The target is a phage tail assembly chaperone from Aeromonas.

Target sequence: MTIDWTQRITQEQQTQQLANSLRALRDVAISKTSWLVDRHRDEQYAALATTLTAEQYADLLAYRQQLRDLPTATGWPAIEIPPPPAWLAQP

Starting nanobody, numbered sequentially along the chain: QLQLVESGGGLVQAGGSLRLSCTASGSASNMGWFRQGPGKEREFVAVISGYFGLTYYVDSVKGRFTISRDNAKNTLYLQMNSLKSEDTAVYYCAALGGAKPGLFYWGKGTRVTVSS

All structures and outcomes are computed rather than measured, each effect coming from a comparison of predicted interfaces.

## Trial 1: N30S+F104Y

In the starting design, our first parent, Asn30 hydrogen-bonds to the backbone of target Ile79, and Phe104 rests on target Leu18, Pro77 and Ala78. The predicted interface for N30S+F104Y is better than the parent's, and both mutations are carried forward.

Ser30 hydrogen-bonds to target Glu80 through both backbone and side chain, and the backbone of binder Gly50 joins in. Tyr104 keeps the old packing, adds target Thr15 and Leu22, and bonds to the Pro77 backbone. Either new hydroxyl could be helping, and this trial cannot separate them.

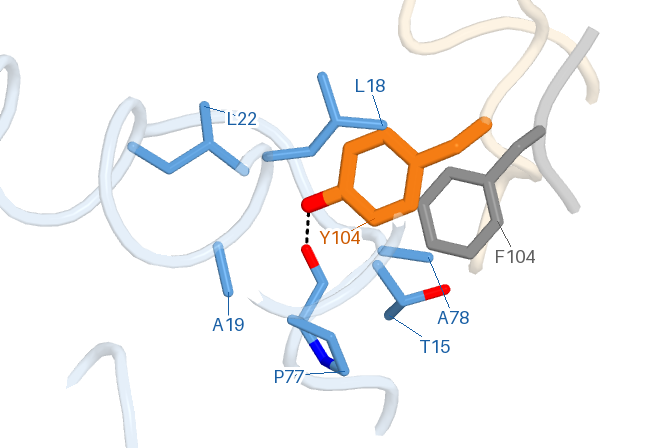
F104Y beside target Thr15, Leu18, Leu22, Pro77 and Ala78, with the old side chain gray, the new one orange and target residues blue. Here and below, any dashes link polar atoms that lie close in one sampled model; only those that persist from model to model count as bonds in the text.

## Trial 2: S29T+I48E

Binder Ser29 lies against target Glu80 and hydrogen-bonds to it, while Ile48 only grazes target Leu25. S29T+I48E is flagged for a large predicted loss of affinity, so the parent stays.

The binder cannot be placed on the target with confidence, leaving no contacts to interpret. Position 48 usually faces a nanobody's core, where a charge could disturb the fold, but that is conjecture.

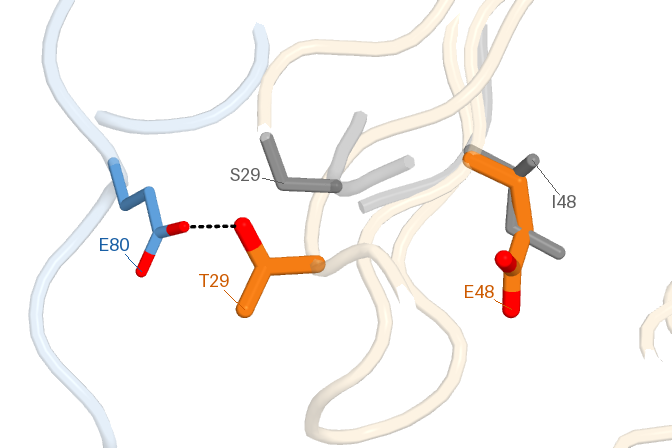
S29T+I48E, shown with target Glu80.

## Trial 3: S29G+F52W

Binder Ser29 still bonds to target Glu80, and Phe52 sits on target Pro83, Pro84 and Ala89. With S29G+F52W in place, the parent is predicted to be outperformed, and this variant becomes the new parent.

Gly29 all but lets go of Glu80. Trp52 keeps Pro84 and reaches target Ala29, Lys32, Tyr63 and Leu88. Elsewhere, binder Leu54 picks up target Val28, and Leu96 gains target Leu18 and Leu22, while Pro101 leaves target Gly75. The larger indole, bridging several target segments, seems the likelier contributor, though glycine's flexibility may help the loop settle.

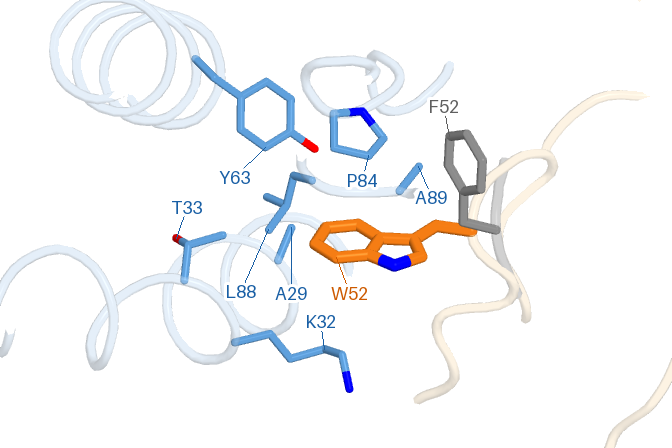
F52W among target Ala29, Lys32, Tyr63, Pro84 and Leu88.

## Trial 4: S30D+L96F

Binder Ser30 holds target Glu80 by hydrogen bonds, and Leu96 nestles among target Leu18, Leu22, Ala78, Ile79 and Glu80. Predicted binding under S30D+L96F is severely impaired.

Asp30 bonds to the backbone of target Ile81 but puts a negative charge beside Glu80, which loses its bonds to binder positions 30 and 50. Phe96 retains only the two leucines. Charge repulsion and a poorly fitting ring are both plausible causes.

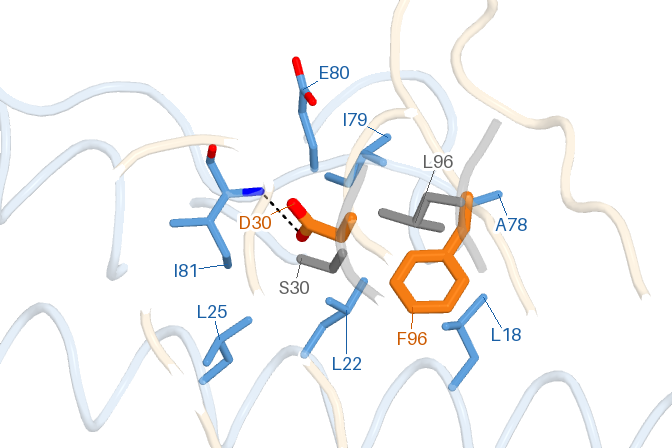
S30D+L96F with target Leu18, Leu22 and Ala78 through Ile81.

## Trial 5: W52L+L96H

Binder Trp52 spans target Ala29, Lys32, Tyr63, Pro84 and Leu88, while Leu96 links the target's Leu18 and Leu22 to its Ala78–Glu80 loop. In the modelled complex, W52L+L96H is a strongly affinity-reducing change.

Leu52 reaches only target Ile81 and Pro83. His96 stays on the loop and bonds to Glu80 but gives up both leucines. The new hydrogen bond apparently cannot repay the hydrophobic packing lost at the two sites.

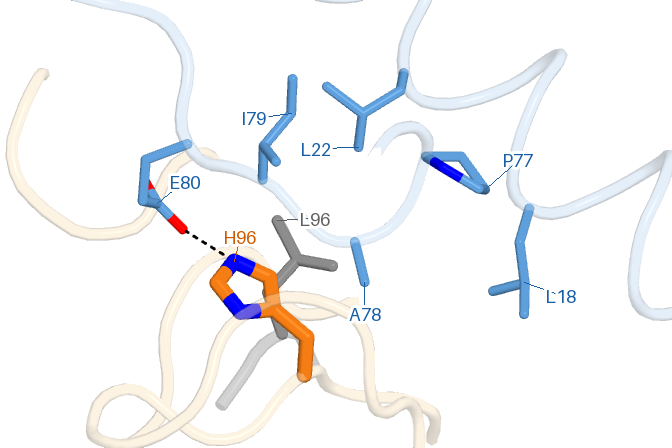
L96H with target Leu18, Leu22, Ala78, Ile79 and Glu80.

## Trial 6: V47M+L96K

Binder Val47 covers target Ser21 and Leu25, and Leu96 touches both that helix and the target's Glu80 loop. V47M+L96K is expected to leave the nanobody binding far less tightly.

Met47 keeps only Leu25. Lys96 holds the loop but loses target Leu18 and Leu22. A charged side chain probably suits those leucines poorly, although the methionine may share the blame.

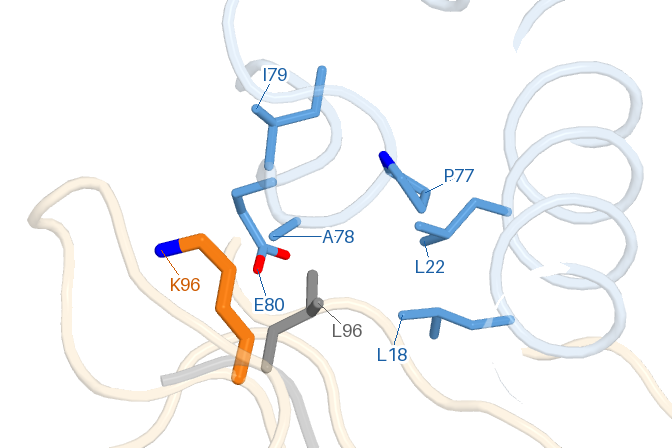
L96K near target Leu18, Leu22 and Pro77 through Glu80.

## Trial 7: Y56F+L96H

Binder Tyr56 lies on target Ala24 and Val28, and Leu96 bridges the target's helix and loop. The computed interface for Y56F+L96H is far worse than the parent's.

Phe56 makes the same contacts as the tyrosine. His96 touches target Ala78 and Ile79, bonding to the Ala78 backbone, but again abandons Leu18 and Leu22. Suspicion therefore falls mainly on the polar histidine.

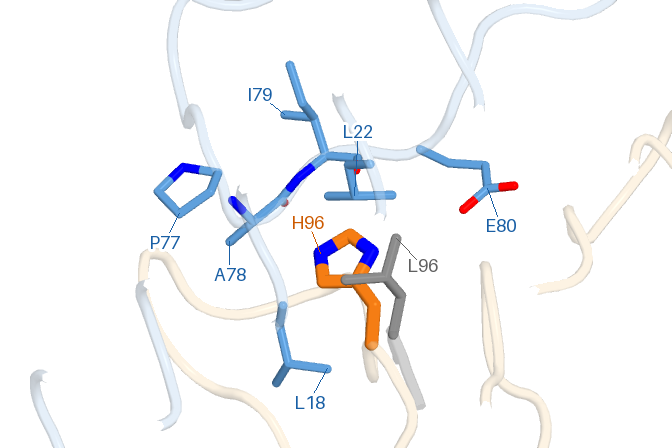
L96H alongside target Leu18, Leu22, Ala78 and Ile79.

## Trial 8: S30D+T55N

Binder Ser30 bonds to target Glu80, whereas Thr55 merely brushes target Leu25 and Val28. The prediction flags S30D+T55N for a large affinity loss.

Asn55 remains peripheral. Asp30 presses against target Leu25 and Glu80 and bonds to the Ile81 backbone, while Glu80 again loses its bonds to binder positions 30 and 50. Seeing this with a different partner mutation strengthens the inference that an acid is unwelcome beside Glu80.

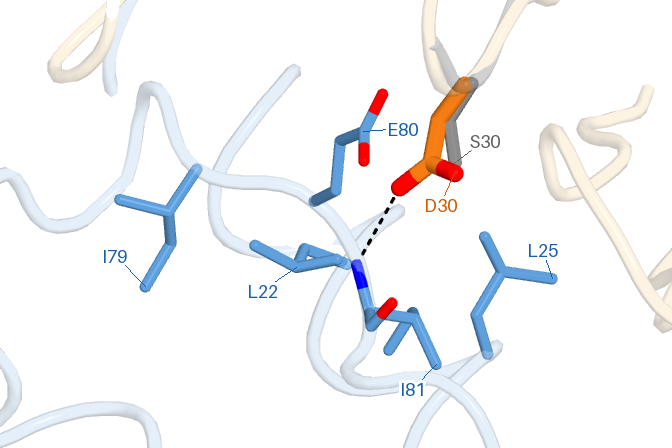
S30D with target Leu25, Glu80 and Ile81.

## Trial 9: S49D+Y104F

Binder Ser49 has only glancing contact with target Leu25 and Glu80. In the current parent, Tyr104 bonds to target Thr15 and rests on Leu18 and Ala78. If S49D+Y104F is made, the parent is predicted to be roughly matched, so the parent is retained.

Asp49 meets target Ile81, and Phe104 covers target Leu18, Leu22, Pro77 and Ala78. Binder Gly50 loses its bond to Glu80, and Trp52 trades target Ala29 and Lys32 for Ala89 and Gln90. Gains and losses may cancel, but the hydroxyl at 104 looks dispensable.

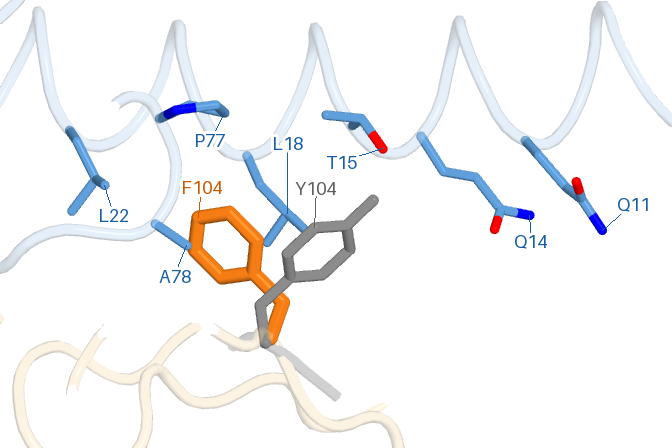
Y104F among target Thr15, Leu18, Leu22, Pro77 and Ala78.

## Trial 10: L54P+P101I

Binder Leu54 lies along target Val28, Ala29 and Lys32, while Pro101 scarcely reaches target Ala78. Modelled binding under L54P+P101I is greatly weakened.

Pro54 only skims the helix, and Ile101 finds no firm contact on the target loop. Lost leucine packing is a reasonable explanation, though adding one proline and removing another could also reshape both binder loops.

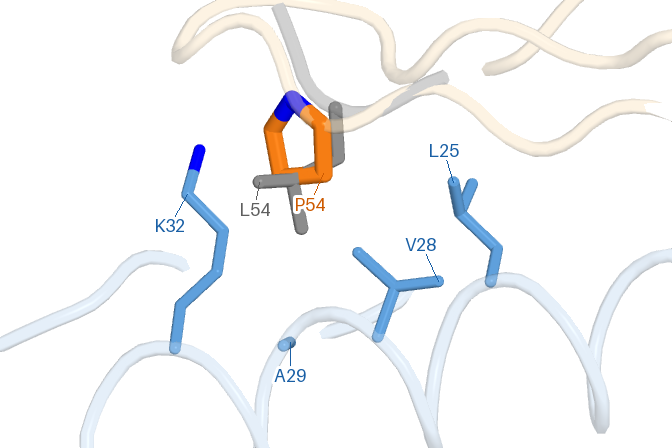
L54P opposite target Leu25, Val28, Ala29 and Lys32.

## Trial 11: Y51T+L96A

Binder Tyr51 leans on target Glu80, and Leu96 fills the space between that loop and target Leu18 and Leu22. For the complex, Y51T+L96A is computed to reduce affinity sharply.

Thr51 hardly meets Glu80, and Ala96 keeps just a faint contact with target Ile79. Alanine is nonpolar but probably too short to fill this space, suggesting that size matters at 96 as well as hydrophobicity. The threonine's share is unresolved.

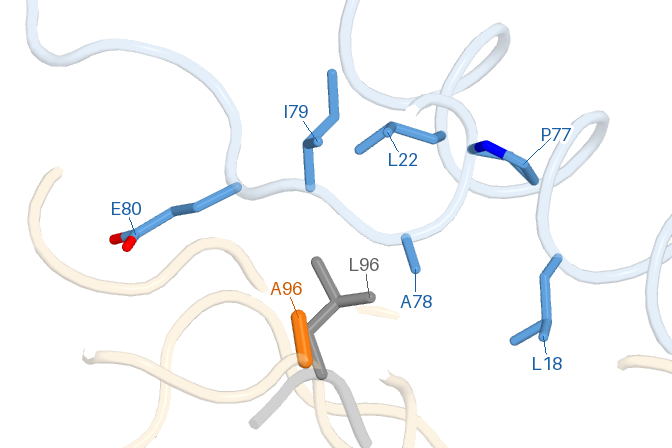
L96A with target Leu18, Leu22, Ile79 and Glu80.

## Trial 12: G50S+L96R

The backbone of binder Gly50 bonds to target Glu80, which Leu96 also touches as it spans helix and loop. G50S+L96R probably leaves the nanobody bound much more loosely, according to the prediction.

Ser50 loses the bond. Arg96 bonds to the backbones of target Leu18 and Ile79 but packs only against Leu22. Polar contacts again seem a poor substitute for leucine's fit, and a side chain at 50 may add strain.

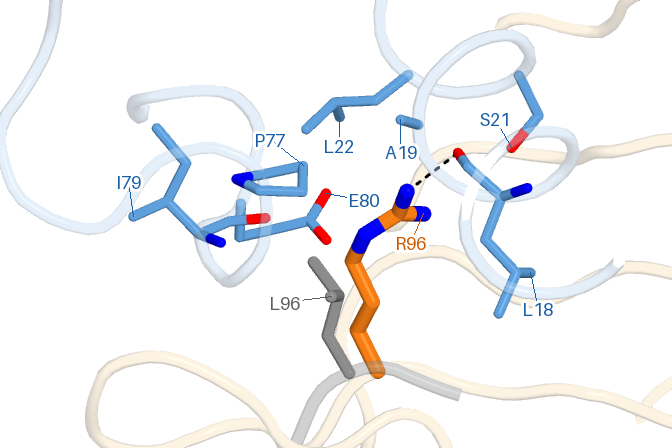
L96R with target Leu18, Leu22 and Ile79.

## Trial 13: G102V+Y104L

Binder Gly102 makes a backbone-to-backbone hydrogen bond with target Ala78, and Tyr104 engages target Thr15, Leu18 and Ala78. The interface for G102V+Y104L is predicted to be much poorer than the parent's.

Val102 touches Ala78 without the bond, and Leu104 is left barely within reach of Leu18. Since phenylalanine was tolerated in trial 9, the ring at 104 may be what counts, but a branched residue replacing glycine could be equally costly.

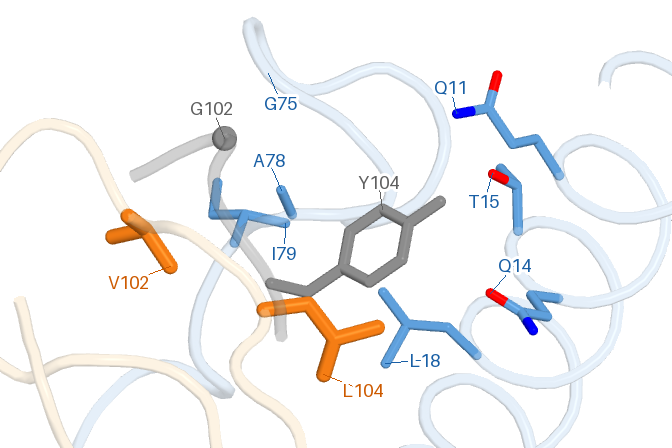
G102V+Y104L with target Thr15, Leu18 and Ala78.

## Trial 14: L54Y+G102H

Binder Leu54 contacts target Val28, Ala29 and Lys32, and Gly102 pairs with the backbone of target Ala78. L54Y+G102H is flagged as a predicted loss of affinity.

Tyr54 keeps the leucine's partners, but neighbouring Trp52 loses target Ala29, Lys32 and Leu88. His102 forfeits the backbone bond. The tyrosine may crowd the tryptophan, and position 102 may need glycine to approach the target properly.

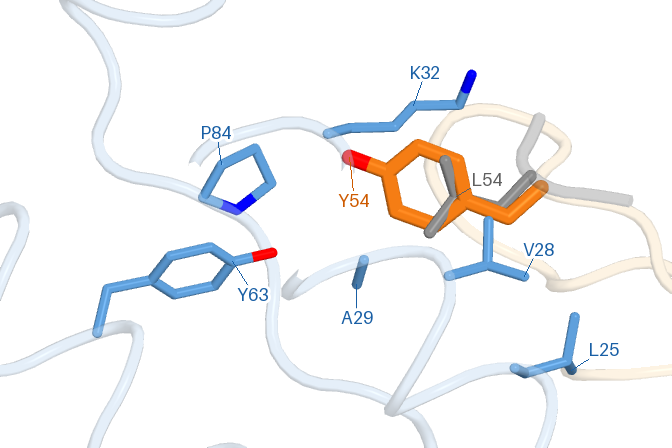
L54Y beside target Val28, Ala29, Lys32 and Tyr63.

## Trial 15: W52M+T55V

Binder Trp52 occupies the broad patch around target Tyr63, while Thr55 sits at the fringe of target Leu25 and Val28. Should W52M+T55V be made, the parent is expected to remain the better binder.

Met52 touches only target Pro84, and Val55 is as marginal as the threonine. With no contacts changing elsewhere, the simplest reading is that a slender methionine cannot cover what the indole does.

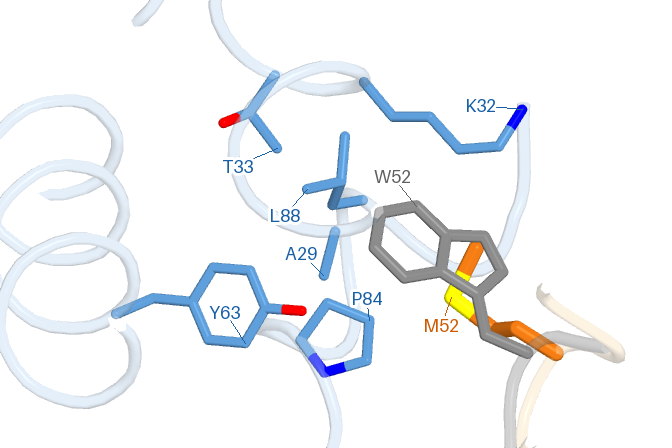
W52M among target Ala29, Lys32, Tyr63, Pro84 and Leu88.

## Trial 16: S30P+Y104L

Binder Ser30 bonds to target Glu80, and Tyr104 bonds to target Thr15 while covering Leu18 and Ala78. Computed binding under S30P+Y104L is heavily impaired.

Pro30 rests on target Leu22 and Glu80 but has neither a backbone NH nor a hydroxyl to donate. Leu104 contacts only target Gln14, and binder Leu96 loses Leu22. Both mutations plausibly contribute.

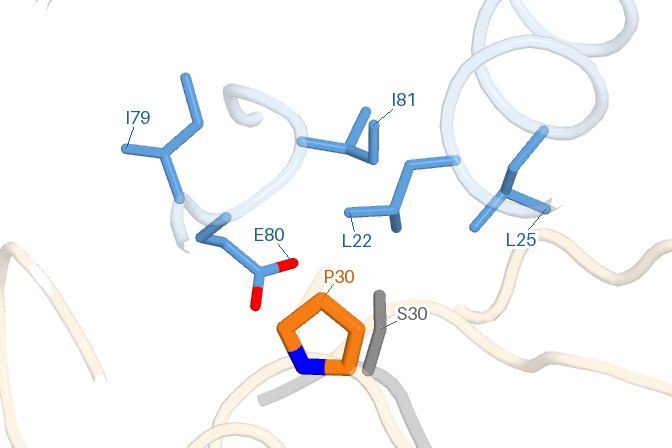
S30P with target Leu22, Ile79 and Glu80.

## Trial 17: S30P+T55I

Binder Ser30 supplies hydrogen bonds to target Glu80, and Thr55 grazes target Leu25 and Val28. In the predicted complex, S30P+T55I is an affinity-reducing change.

Pro30 again packs against target Leu22 and Glu80 without bonding, while binder Leu96 loses target Leu18 and Leu22. Ile55 stays peripheral, making proline the likelier cause. The drop is milder than in trial 16, consistent with Y104L having its own cost there.

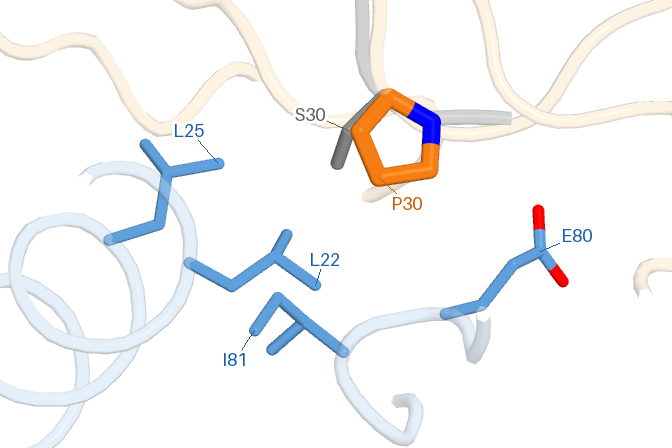
S30P near target Leu22, Leu25, Glu80 and Ile81.

## Trial 18: I48T+L54T

Binder Ile48 makes minimal contact with target Leu25, and Leu54 lies over target Val28, Ala29 and Lys32. I48T+L54T is expected to leave the nanobody holding the target far less tightly.

Thr48 remains marginal, and Thr54 exchanges Lys32 for Leu25. Binder Gly50 loses its bond to target Glu80, and Leu96 loses target Leu18. These shifts do not clearly explain so large a drop; disturbed packing within the nanobody is one possibility.

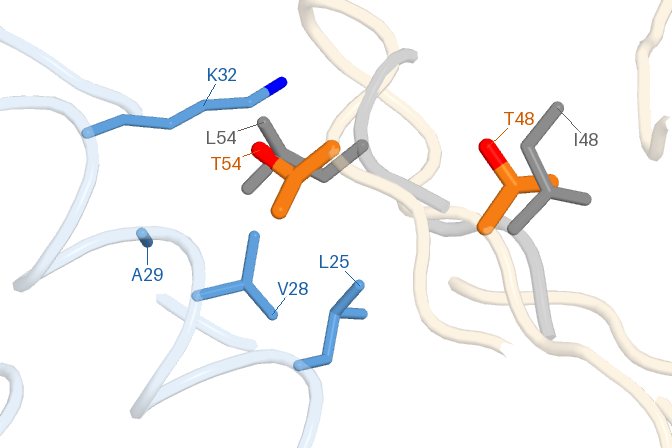
I48T+L54T with target Leu25, Val28, Ala29 and Lys32.

## Trial 19: Y51N+T55I

Binder Tyr51 rests against target Glu80, and Thr55 lightly brushes target Leu25 and Val28. The predicted interface for Y51N+T55I is better than the parent's, and both mutations are kept.

Asn51 hydrogen-bonds to the backbone of target Ile81 and lies against Pro83. Binder Phe34 gains target Leu18 and Ser21, and the Phe44 backbone bonds to target Gln17. Ile55 still hardly engages the target, so the asparagine's amide is the more obvious explanation, although neither mutation was tried alone.

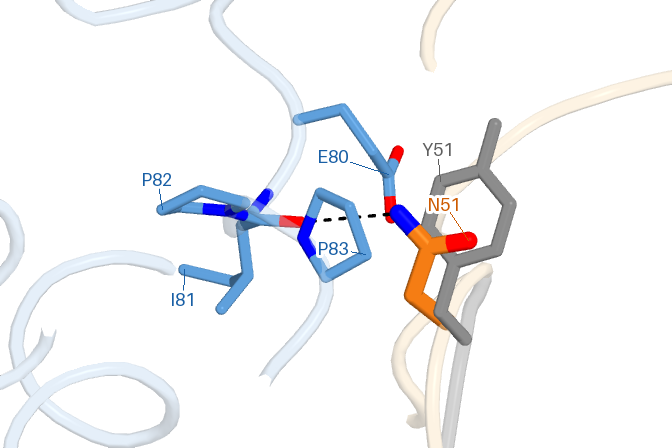
Y51N beside target Glu80, Ile81, Pro82 and Pro83.

## What the predictions favor

The best design is that of trial 19, carrying S29G+N30S+Y51N+F52W+T55I+F104Y. It is predicted to bind far better than the starting nanobody, and its interface is modelled with confidence.

Final sequence: QLQLVESGGGLVQAGGSLRLSCTASGSAGSMGWFRQGPGKEREFVAVISGNWGLIYYVDSVKGRFTISRDNAKNTLYLQMNSLKSEDTAVYYCAALGGAKPGLYYWGKGTRVTVSS

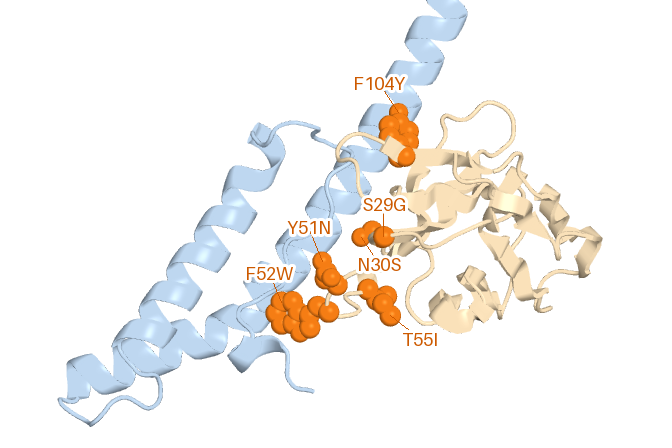
The whole final complex, with the target pale blue, the binder pale orange and side chains that differ from the start as orange spheres.

The predictions favor a binder that grips both the target helix bearing Leu18 and Leu22 and the loop around Glu80. Because mutations came in pairs, the preferences at individual positions are inferences. The most consistent is leucine at binder position 96, which bridges those two surfaces: every variant with an aromatic, charged, polar or tiny replacement fares far worse.

Along the target loop, the predictions favor small, neutral hydrogen-bonding partners. Binder Ser30 and the Gly50 backbone address target Glu80, Asn51 meets the backbone of target Ile81, and Gly102 pairs with target Ala78.

On the nonpolar surfaces, they favor tryptophan at binder position 52 for the patch around target Tyr63, leucine beside it at 54, and tyrosine or phenylalanine at 104 over target Leu18. Binder Phe34, Phe44, Val47 and Tyr56 extend the packing along the helix, while positions 29 and 55 make little direct contact.

The predictions argue against an acid or proline at 30, smaller side chains at 52, proline, threonine or tyrosine at 54, leucine at 104, polar residues at 48, and replacing the glycines at 50 and 102. They also caution against gaining a hydrogen bond at 96 at the expense of its hydrophobic fit.